# Tuning a nanobody against a MarR-family regulator

The target, a MarR-family transcriptional regulator from Alphaproteobacteria: MSRGELMGALNRAMRDASGQGVLYSQAVAERLGINSTDLECLDVIVMRGPVAAGELARATGLTTGAITGVIDRLDRAGLARREHDPADRRKVMVRALPAIERRVAPLFKPMEQAALSALSPYDDKELALLLDFFVRAHEAAVAAMATLRAEPATSRTGKAGRAKSGAAKGDS

The starting nanobody: QVQLQESGGGLVQPGGSLRLSCAASGTDSKPIVDGWYRQAPGKERELVASIRRFMILIYAESVEGRFTISRDNVKNTLYLQMNSLKPEDTAMYYCRDNKTNSWGQGTQVTVSS

Backbone model:
């Protein structure tokens, strides 16, 4: 296999694995009767809770209105609930319910075990190489996102037609 | 900046128990400290126990059933309850902050007959 063929095959495999991870999380959310955004928020609540609704909005990048809907759906599903802060009864806190360990963790454990099993054929040198690659890939993706956000929206659409119309000519 | 302080190690006889604590401090945000590691003399550092996504608990085979990991999010403290200790558990025990990839100084556990 040529270098170009190998690099292309590696890129396809990485995209397939990432896509399958997304599909797995979507399937778990469906089994729980919630959506993928709700599941992402639930992870934050479990890891950081009890957490203020405003802090949850900041951590997830969602609006306060969207967070309200998320909490309502999680409560309805029996996975999280609102509580008043004992120190400030006007402050709403969100916490995960004990059912998480029985209802959610088992759904992700097969994927965790499958990932560990997939790594088992590799020796330490090979694992270190894989780690180096995934760290570099993550950094590259972060940089690519920054580049995309820095591009002006109008420059990406091209200039055909707009420069030749009379609207932009110095008729100011 | 996150600061990590392990404590609770000591000298104990085989069959004894210890409870390790890892207190995280130094920021207004809650750091993510989710694993205990150990390093015996002449060996590489290894994972002992960790709390994964959604409270999935992972243990090294050699400690499963004897050690219990837990976390108090209010106190920002990670715990390791170690029961039925064996001489093979003798090591320096560390916690790690995943955000900064920083280690604490460690706490020594020595199990001696």
């Amino acid at each position: 296999m040529s270098r170009g063929e190998l690099m292309g095959a590696l890129n396809r495999a990485m995209r397939d694995a990432s896509g399958q991870g997304v599909l797995y999380s979507q399937a778990v959310a469906e089994r729980l009767g919630i959506n993928s955004t709700d599941l992402e928020c639930l992870d934050v609540i479990v890891m950081r809770g009890p957490v203020a609704a405003g802090e949850l909005a900041r951590a997830t990048g969602l609006t306060t209105g969207a967070i309200t809907g998320v909490i309502d759906r999680l409560d309805r599903a029996g996975l999280a609930r609102r509580e008043h802060d004992p120190a400030d009864r006007r402050k709403v806190m969100v916490r995960a319910l004990p059912a998480i360990e029985r209802r959610v963790a088992p759904l992700f454990k097969p994927m965790e075990q499958a990932a560990l099993s997939a790594l088992s054929p590799y020796d330490d040198k090979e694992l270190a190489l894989l780690l180096d690659f995934f760290v570099r890939a993550h950094e590259a993706a972060v940089a690519a996102m920054a580049t995309l956000r820095a591009e002006p929206a109008t420059s990406r659409t091209g200039k055909a037609g707009r420069a030749k119309s009379g609207a932009a000519k110095g008729d100011s | 900046q996150v600061q990590l302080q392990e404590s609770g190690g000591g000298l104990v006889q085989p069959g004894g128990s210890l409870r390790l604590s890892c207190a995280a401090s130094g920021t207004d945000s809650k750091p993510i400290v989710d694993g205990w590691y150990r390093q015996a003399p002449g060996k590489e550092r290894e994972l002992v126990a960790s709390i994964r996504r959604f409270m999935i608990l992972i243990y090294a085979e050699s400690v499963e059933g004897r050690f219990t990991i837990s976390r108090d999010n209010v106190k920002n403290t990670l715990y390791l309850q170690m029961n039925s200790l064996k001489p093979e558990d003798t090591a320096m025990y560390y916690c790690r902050d995943n955000k900064t990839n920083s280690w604490g100084q460690g706490t020594q556990v020595t199990v001696s007959s």

The site was mostly helical. The binder's CDR2 lay across two stretches of the target, one around L39 to M47 and the other around I100 to F108, with CDR1 and the framework touching the edge. Numbering is sequential along each chain, rather than by an antibody scheme.

Every structure and outcome here was computed, and none was measured in an assay. Substituted residues are always the binder's, and the partners they contact are the target's.

## K30R, R52Y and R53N

K30 had no steady partner, R52 grazed E112, and R53 lay against F108 and formed a salt bridge with D43. Engineered into the starting design, these substitutions greatly loosened predicted binding. No reliable pose emerged. Losing the salt bridge may have mattered, but the three effects could not be separated.

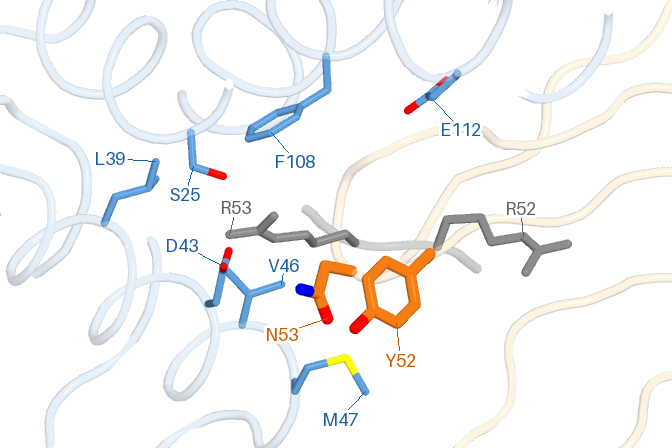
R53N and R52Y near target D43, F108 and E112, with old side chains gray, new ones orange and target residues blue. In every panel, a dashed line is a polar contact in that particular model; only those that persist from model to model count as bonds in the text.

## I32L, L57F and I58E

I32 rested on M47, L57 brushed K109, and I58 had no consistent contact. So, this variant versus the running best: it was predicted to bind more weakly. Its placement was uncertain, leaving no single substitution to blame.

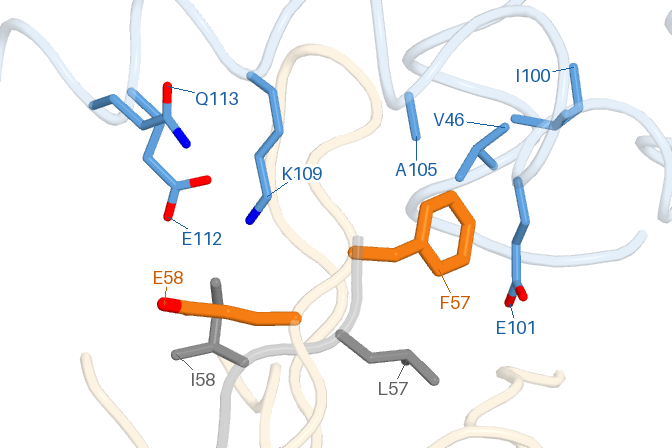
L57F and I58E with target E101, K109, E112 and Q113.

## R52D

The binder was altered by R52D alone, at the arginine that just reached E112. Its modelled grip loosened, and it had no dependable pose. A carboxylate near E112 plausibly introduced repulsion.

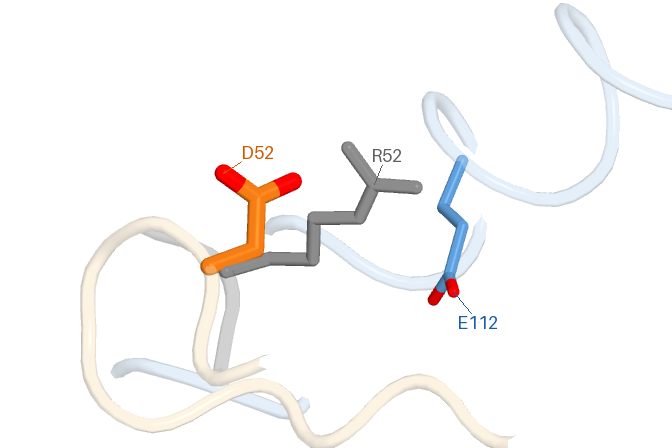
R52D beside target E112.

## F54Y

F54 nestled among L39, L42, D43, I100, V104 and F108. Going by the prediction, F54Y probably impaired binding. The variant could not be placed confidently. Tyrosine adds only a hydroxyl, which may have been costly to bury in this largely hydrophobic pocket.

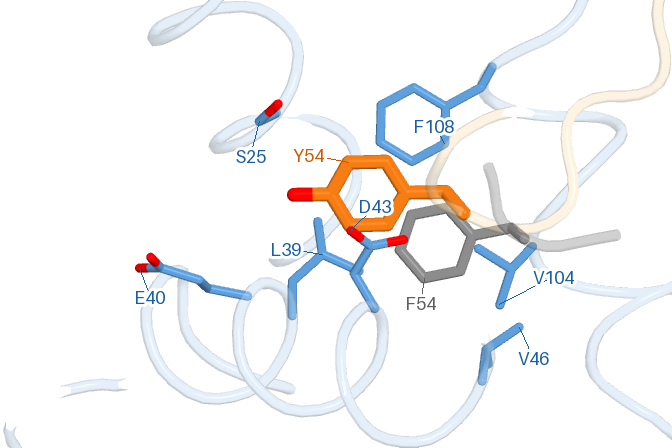
F54Y with target L39, D43, V104 and F108.

## R53Y, F54I and I56L

These replaced the arginine paired with D43, the ring in the pocket, and I56, which sat on A105 and F108. Here's the takeaway: predicted binding deteriorated sharply. With the charge and the pocket's ring both gone, the lack of a convincing pose may have had several causes.

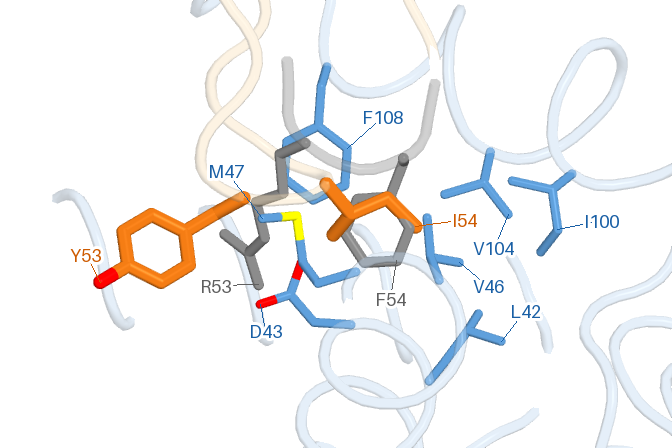
F54I and R53Y with target L42, D43, V104 and F108.

## R53N, F54A and I56L

The same three residues, all touching F108, took a different combination. Engineered into the running best, it loosened computed binding severely and gave no trustworthy pose. Alanine would leave the pocket mostly empty, and asparagine cannot form a salt bridge, though neither effect was isolated.

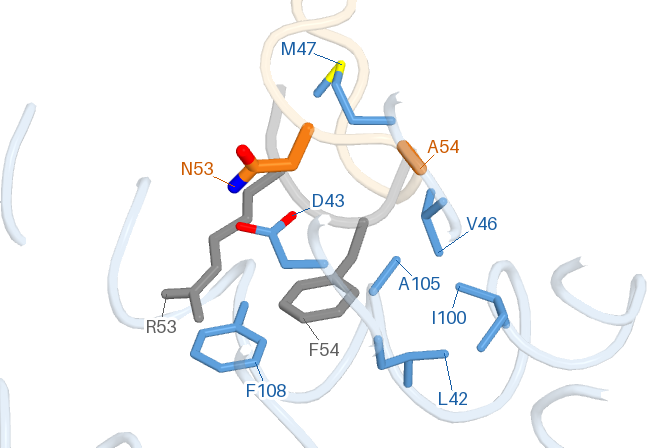
F54A and R53N, overlaid on the earlier design's pose, with target L42, D43 and F108.

## F54L

Only the ring lodged among L39, L42, V104 and F108 was replaced. So, F54L versus the running best: the variant was predicted to bind far more weakly, with no settled pose. Leucine is hydrophobic too, so the pocket apparently also needed phenylalanine's size and flat shape.

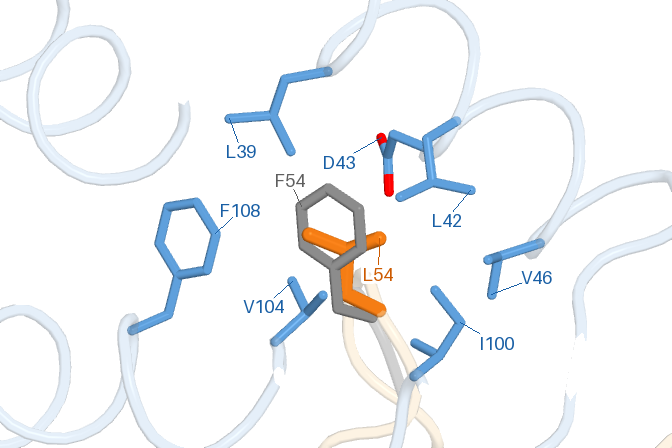
F54L with target L39, L42, V104 and F108.

## I32L, F54V and I56V

The binder was altered at I32 on M47, F54 in the pocket, and I56 on A105 and F108. Its predicted grip became much looser, and its position was unresolved. Given the leucine result, shrinking F54 was the likeliest cause, which left the other two substitutions unjudged.

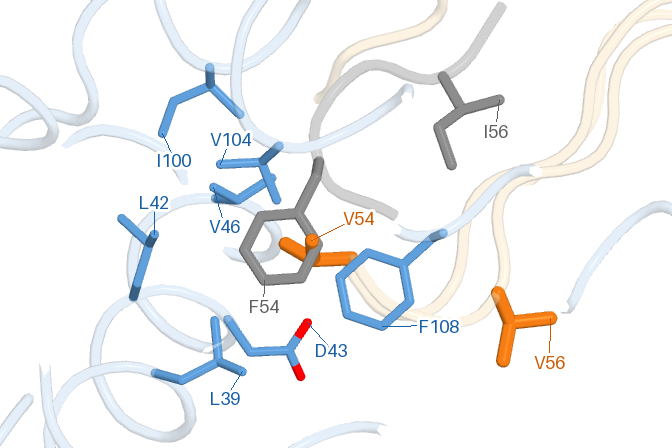
F54V and I56V with target L39, L42, V104 and F108.

## F54W, I56F and L57M

These changed the pocket residue, the isoleucine on A105 and F108, and the leucine skimming K109. By the calculation, they probably impaired binding badly. No credible pose was found. Two bulkier side chains may have crowded the surface around F108.

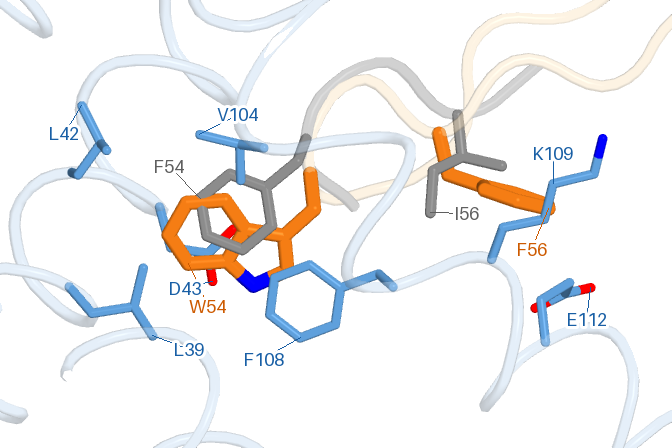
F54W and I56F with target L39, V104, F108 and K109.

## I58A

I58 had no lasting contact with the target. Here's the takeaway for I58A: modelled binding deteriorated, and the pose became uncertain. The contacts did not explain this, although isoleucine may have helped support the loop.

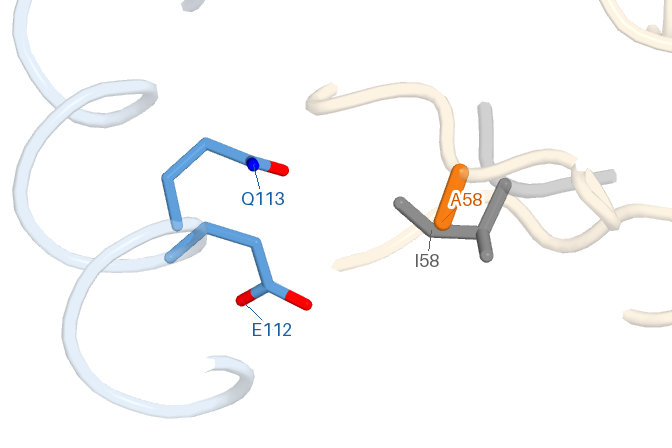
I58A near target E112 and Q113.

## L57K

L57 made only glancing contact with K109. Engineered into the running best, L57K tightened predicted binding. The lysine lay against E101 and formed a salt bridge with it, while binder N73 gained a hydrogen bond to the V46 backbone. Trading a marginal contact for a charge pair likely explained the gain. This variant became the running best.

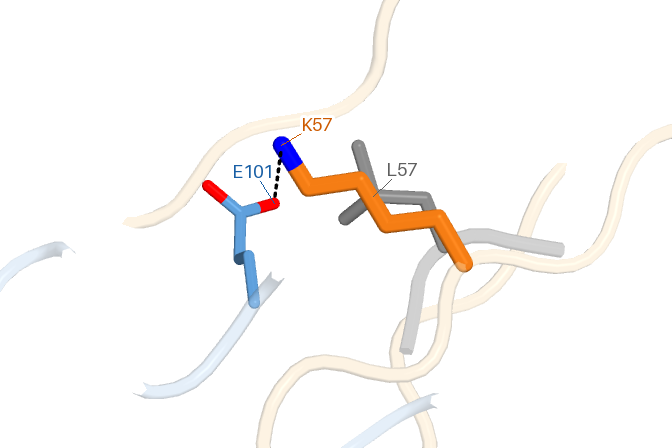
L57K with target E101.

## R53K

In the updated design, R53 hydrogen-bonded to S25, packed against D43 and F108, and kept its salt bridge to D43. So, R53K versus the running best: the variant was expected to bind more weakly. Lysine retained the D43 contacts but lost S25 and F108. Charge alone seemed insufficient, since arginine's broad, flat guanidinium group can also pack and donate hydrogen bonds in several directions.

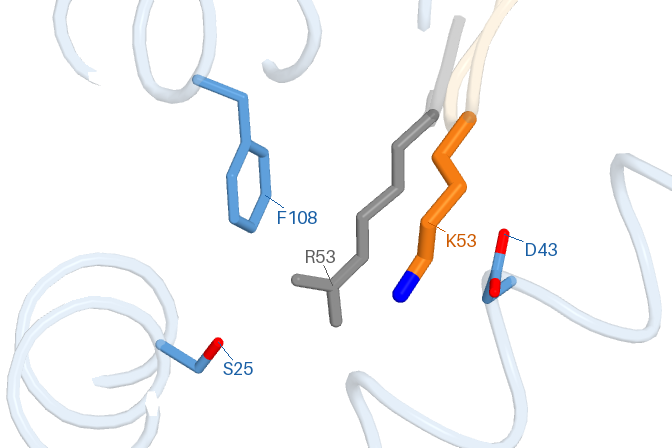
R53K with target S25, D43 and F108.

## P31S, R52F and I56V

P31 had no stable partner, R52 now leaned on E112, and I56 covered A105 and F108. The binder was altered at all three, and its computed grip tightened. F52 touched both E112 and L116, V56 added K109 and E112 to the existing contacts, and S31 remained unengaged. Broader packing along this helix may have helped, but no substitution could take individual credit. All three were carried forward.

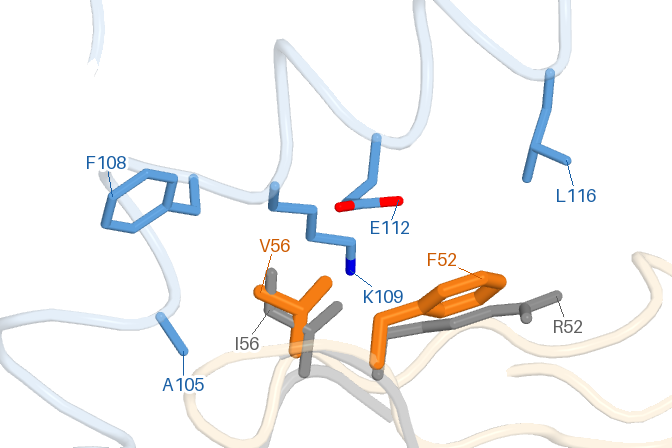
I56V and R52F with target A105, F108, K109, E112 and L116.

## S29L

S29, in CDR1, had no regular contact with the target. According to the prediction, S29L probably improved binding. Leucine found no steady partner either, but its neighbor K30 now lay against R48. The benefit may have been indirect, through a shift in the loop. S29L joined the running best.

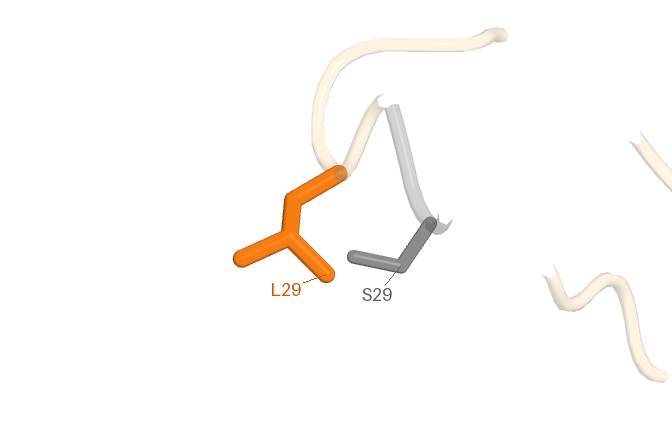
S29L, with no target residue close enough to be drawn.

## F54H

F54 now packed against L39, L42, D43, V104 and F108, and its backbone hydrogen-bonded to D43. Here's the takeaway for F54H: predicted binding deteriorated steeply, with no reliable placement. Histidine is flat and aromatic, but was presumably too small and polar for the pocket.

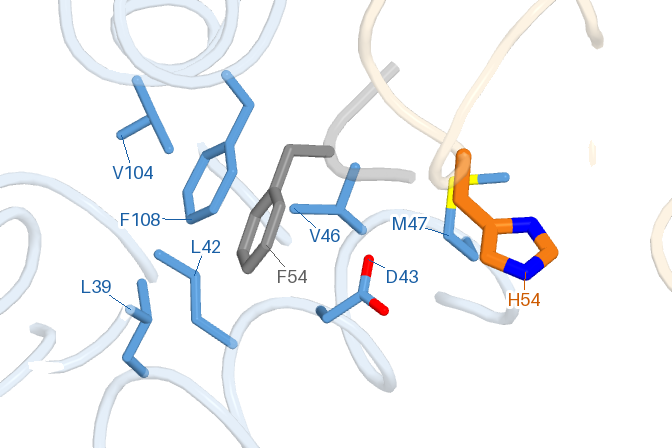
F54H, overlaid on the earlier design's pose, with target L39, L42, D43 and F108.

## K30W, F54P and I58D

K30 rested on R48, F54 filled the pocket, and I58 by now touched E112, Q113 and L116. Engineered into the running best, these substitutions loosened modelled binding drastically and left the pose undetermined. Proline lacks both the aromatic ring and a backbone NH, and aspartate could repel E112, so either might have contributed.

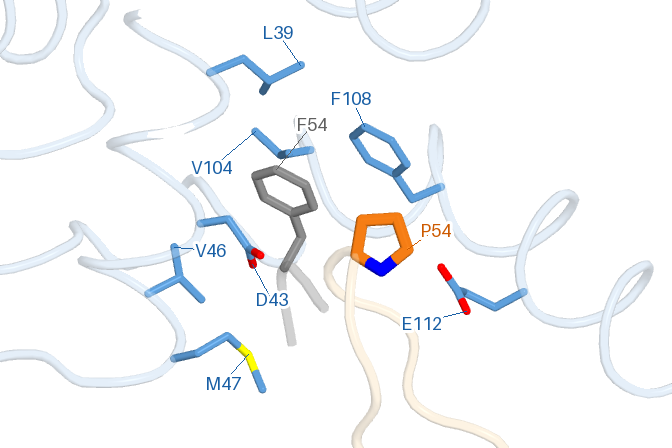
F54P, overlaid on the earlier design's pose, with target L39, D43, V104 and F108.

## F52I, M55I and V56P

F52 lay on E112 and L116, M55 on V46, and V56 on A105, F108, K109 and E112. So, this variant versus the running best: it was predicted to bind much more weakly. No convincing pose appeared. Proline and two β-branched residues may together have distorted CDR2.

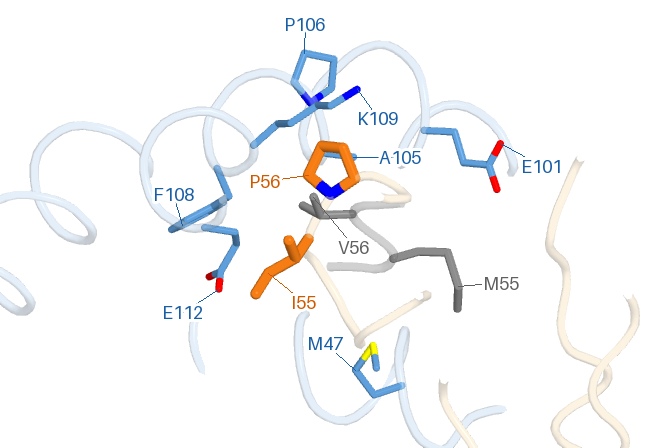
V56P and M55I, overlaid on the earlier design's pose, with target M47, A105, F108 and K109.

## I58Y

The binder was altered by I58Y, replacing the side chain that spanned E112, Q113 and L116. Its predicted grip loosened. Tyrosine kept only the L116 contact. Since alanine had also fared worse, this position seemed to suit a medium-sized aliphatic residue.

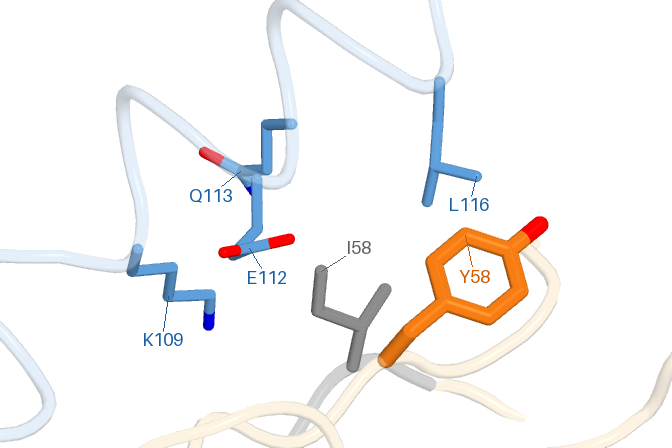
I58Y with target E112, Q113 and L116.

## The best design overall

The best design carried S29L, P31S, R52F, I56V and L57K: QVQLQESGGGLVQPGGSLRLSCAASGTDLKSIVDGWYRQAPGKERELVASIFRFMVKIYAESVEGRFTISRDNVKNTLYLQMNSLKPEDTAMYYCRDNKTNSWGQGTQVTVSS

It was predicted to bind far better than the start, although confidence in its modelled interface was only moderate.

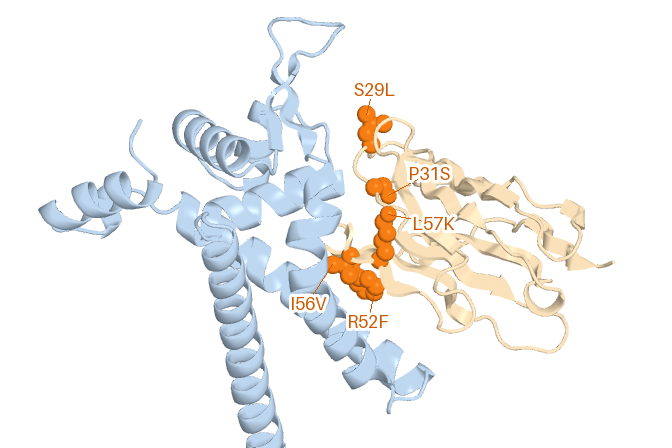
The whole final complex, with the target pale blue, the binder pale orange and side chains that differ from the start as orange spheres.

## What this target wants from a binder

The predictions favored a CDR2 anchored by phenylalanine at 54, in the pocket formed by target L39, L42, D43, V104 and F108. Every variant that replaced it fared worse, including the single changes to tyrosine, leucine and histidine.

Beside that anchor, they favored two positive charges. Lysine at 57 paired with E101. Arginine at 53 outperformed lysine and packed on F108, though its salt bridge partner was E112 in the final model and D43 earlier.

Hydrophobic side chains covered the rest: M55 on V46, and F52, V56 and I58 along the helix from A105 to L116. F52 and V56 were supported only as part of a group. At the rim, binder K30 touched R48, R71 and N73 hydrogen-bonded to the target backbone around M47 and G49, and V74 rested on P50. Leucine at 29 was favored despite having no steady contact.

The predictions argued against disturbing F54 or R53, placing an acidic residue at 52 near E112, and swapping I58 for something much smaller or bulkier.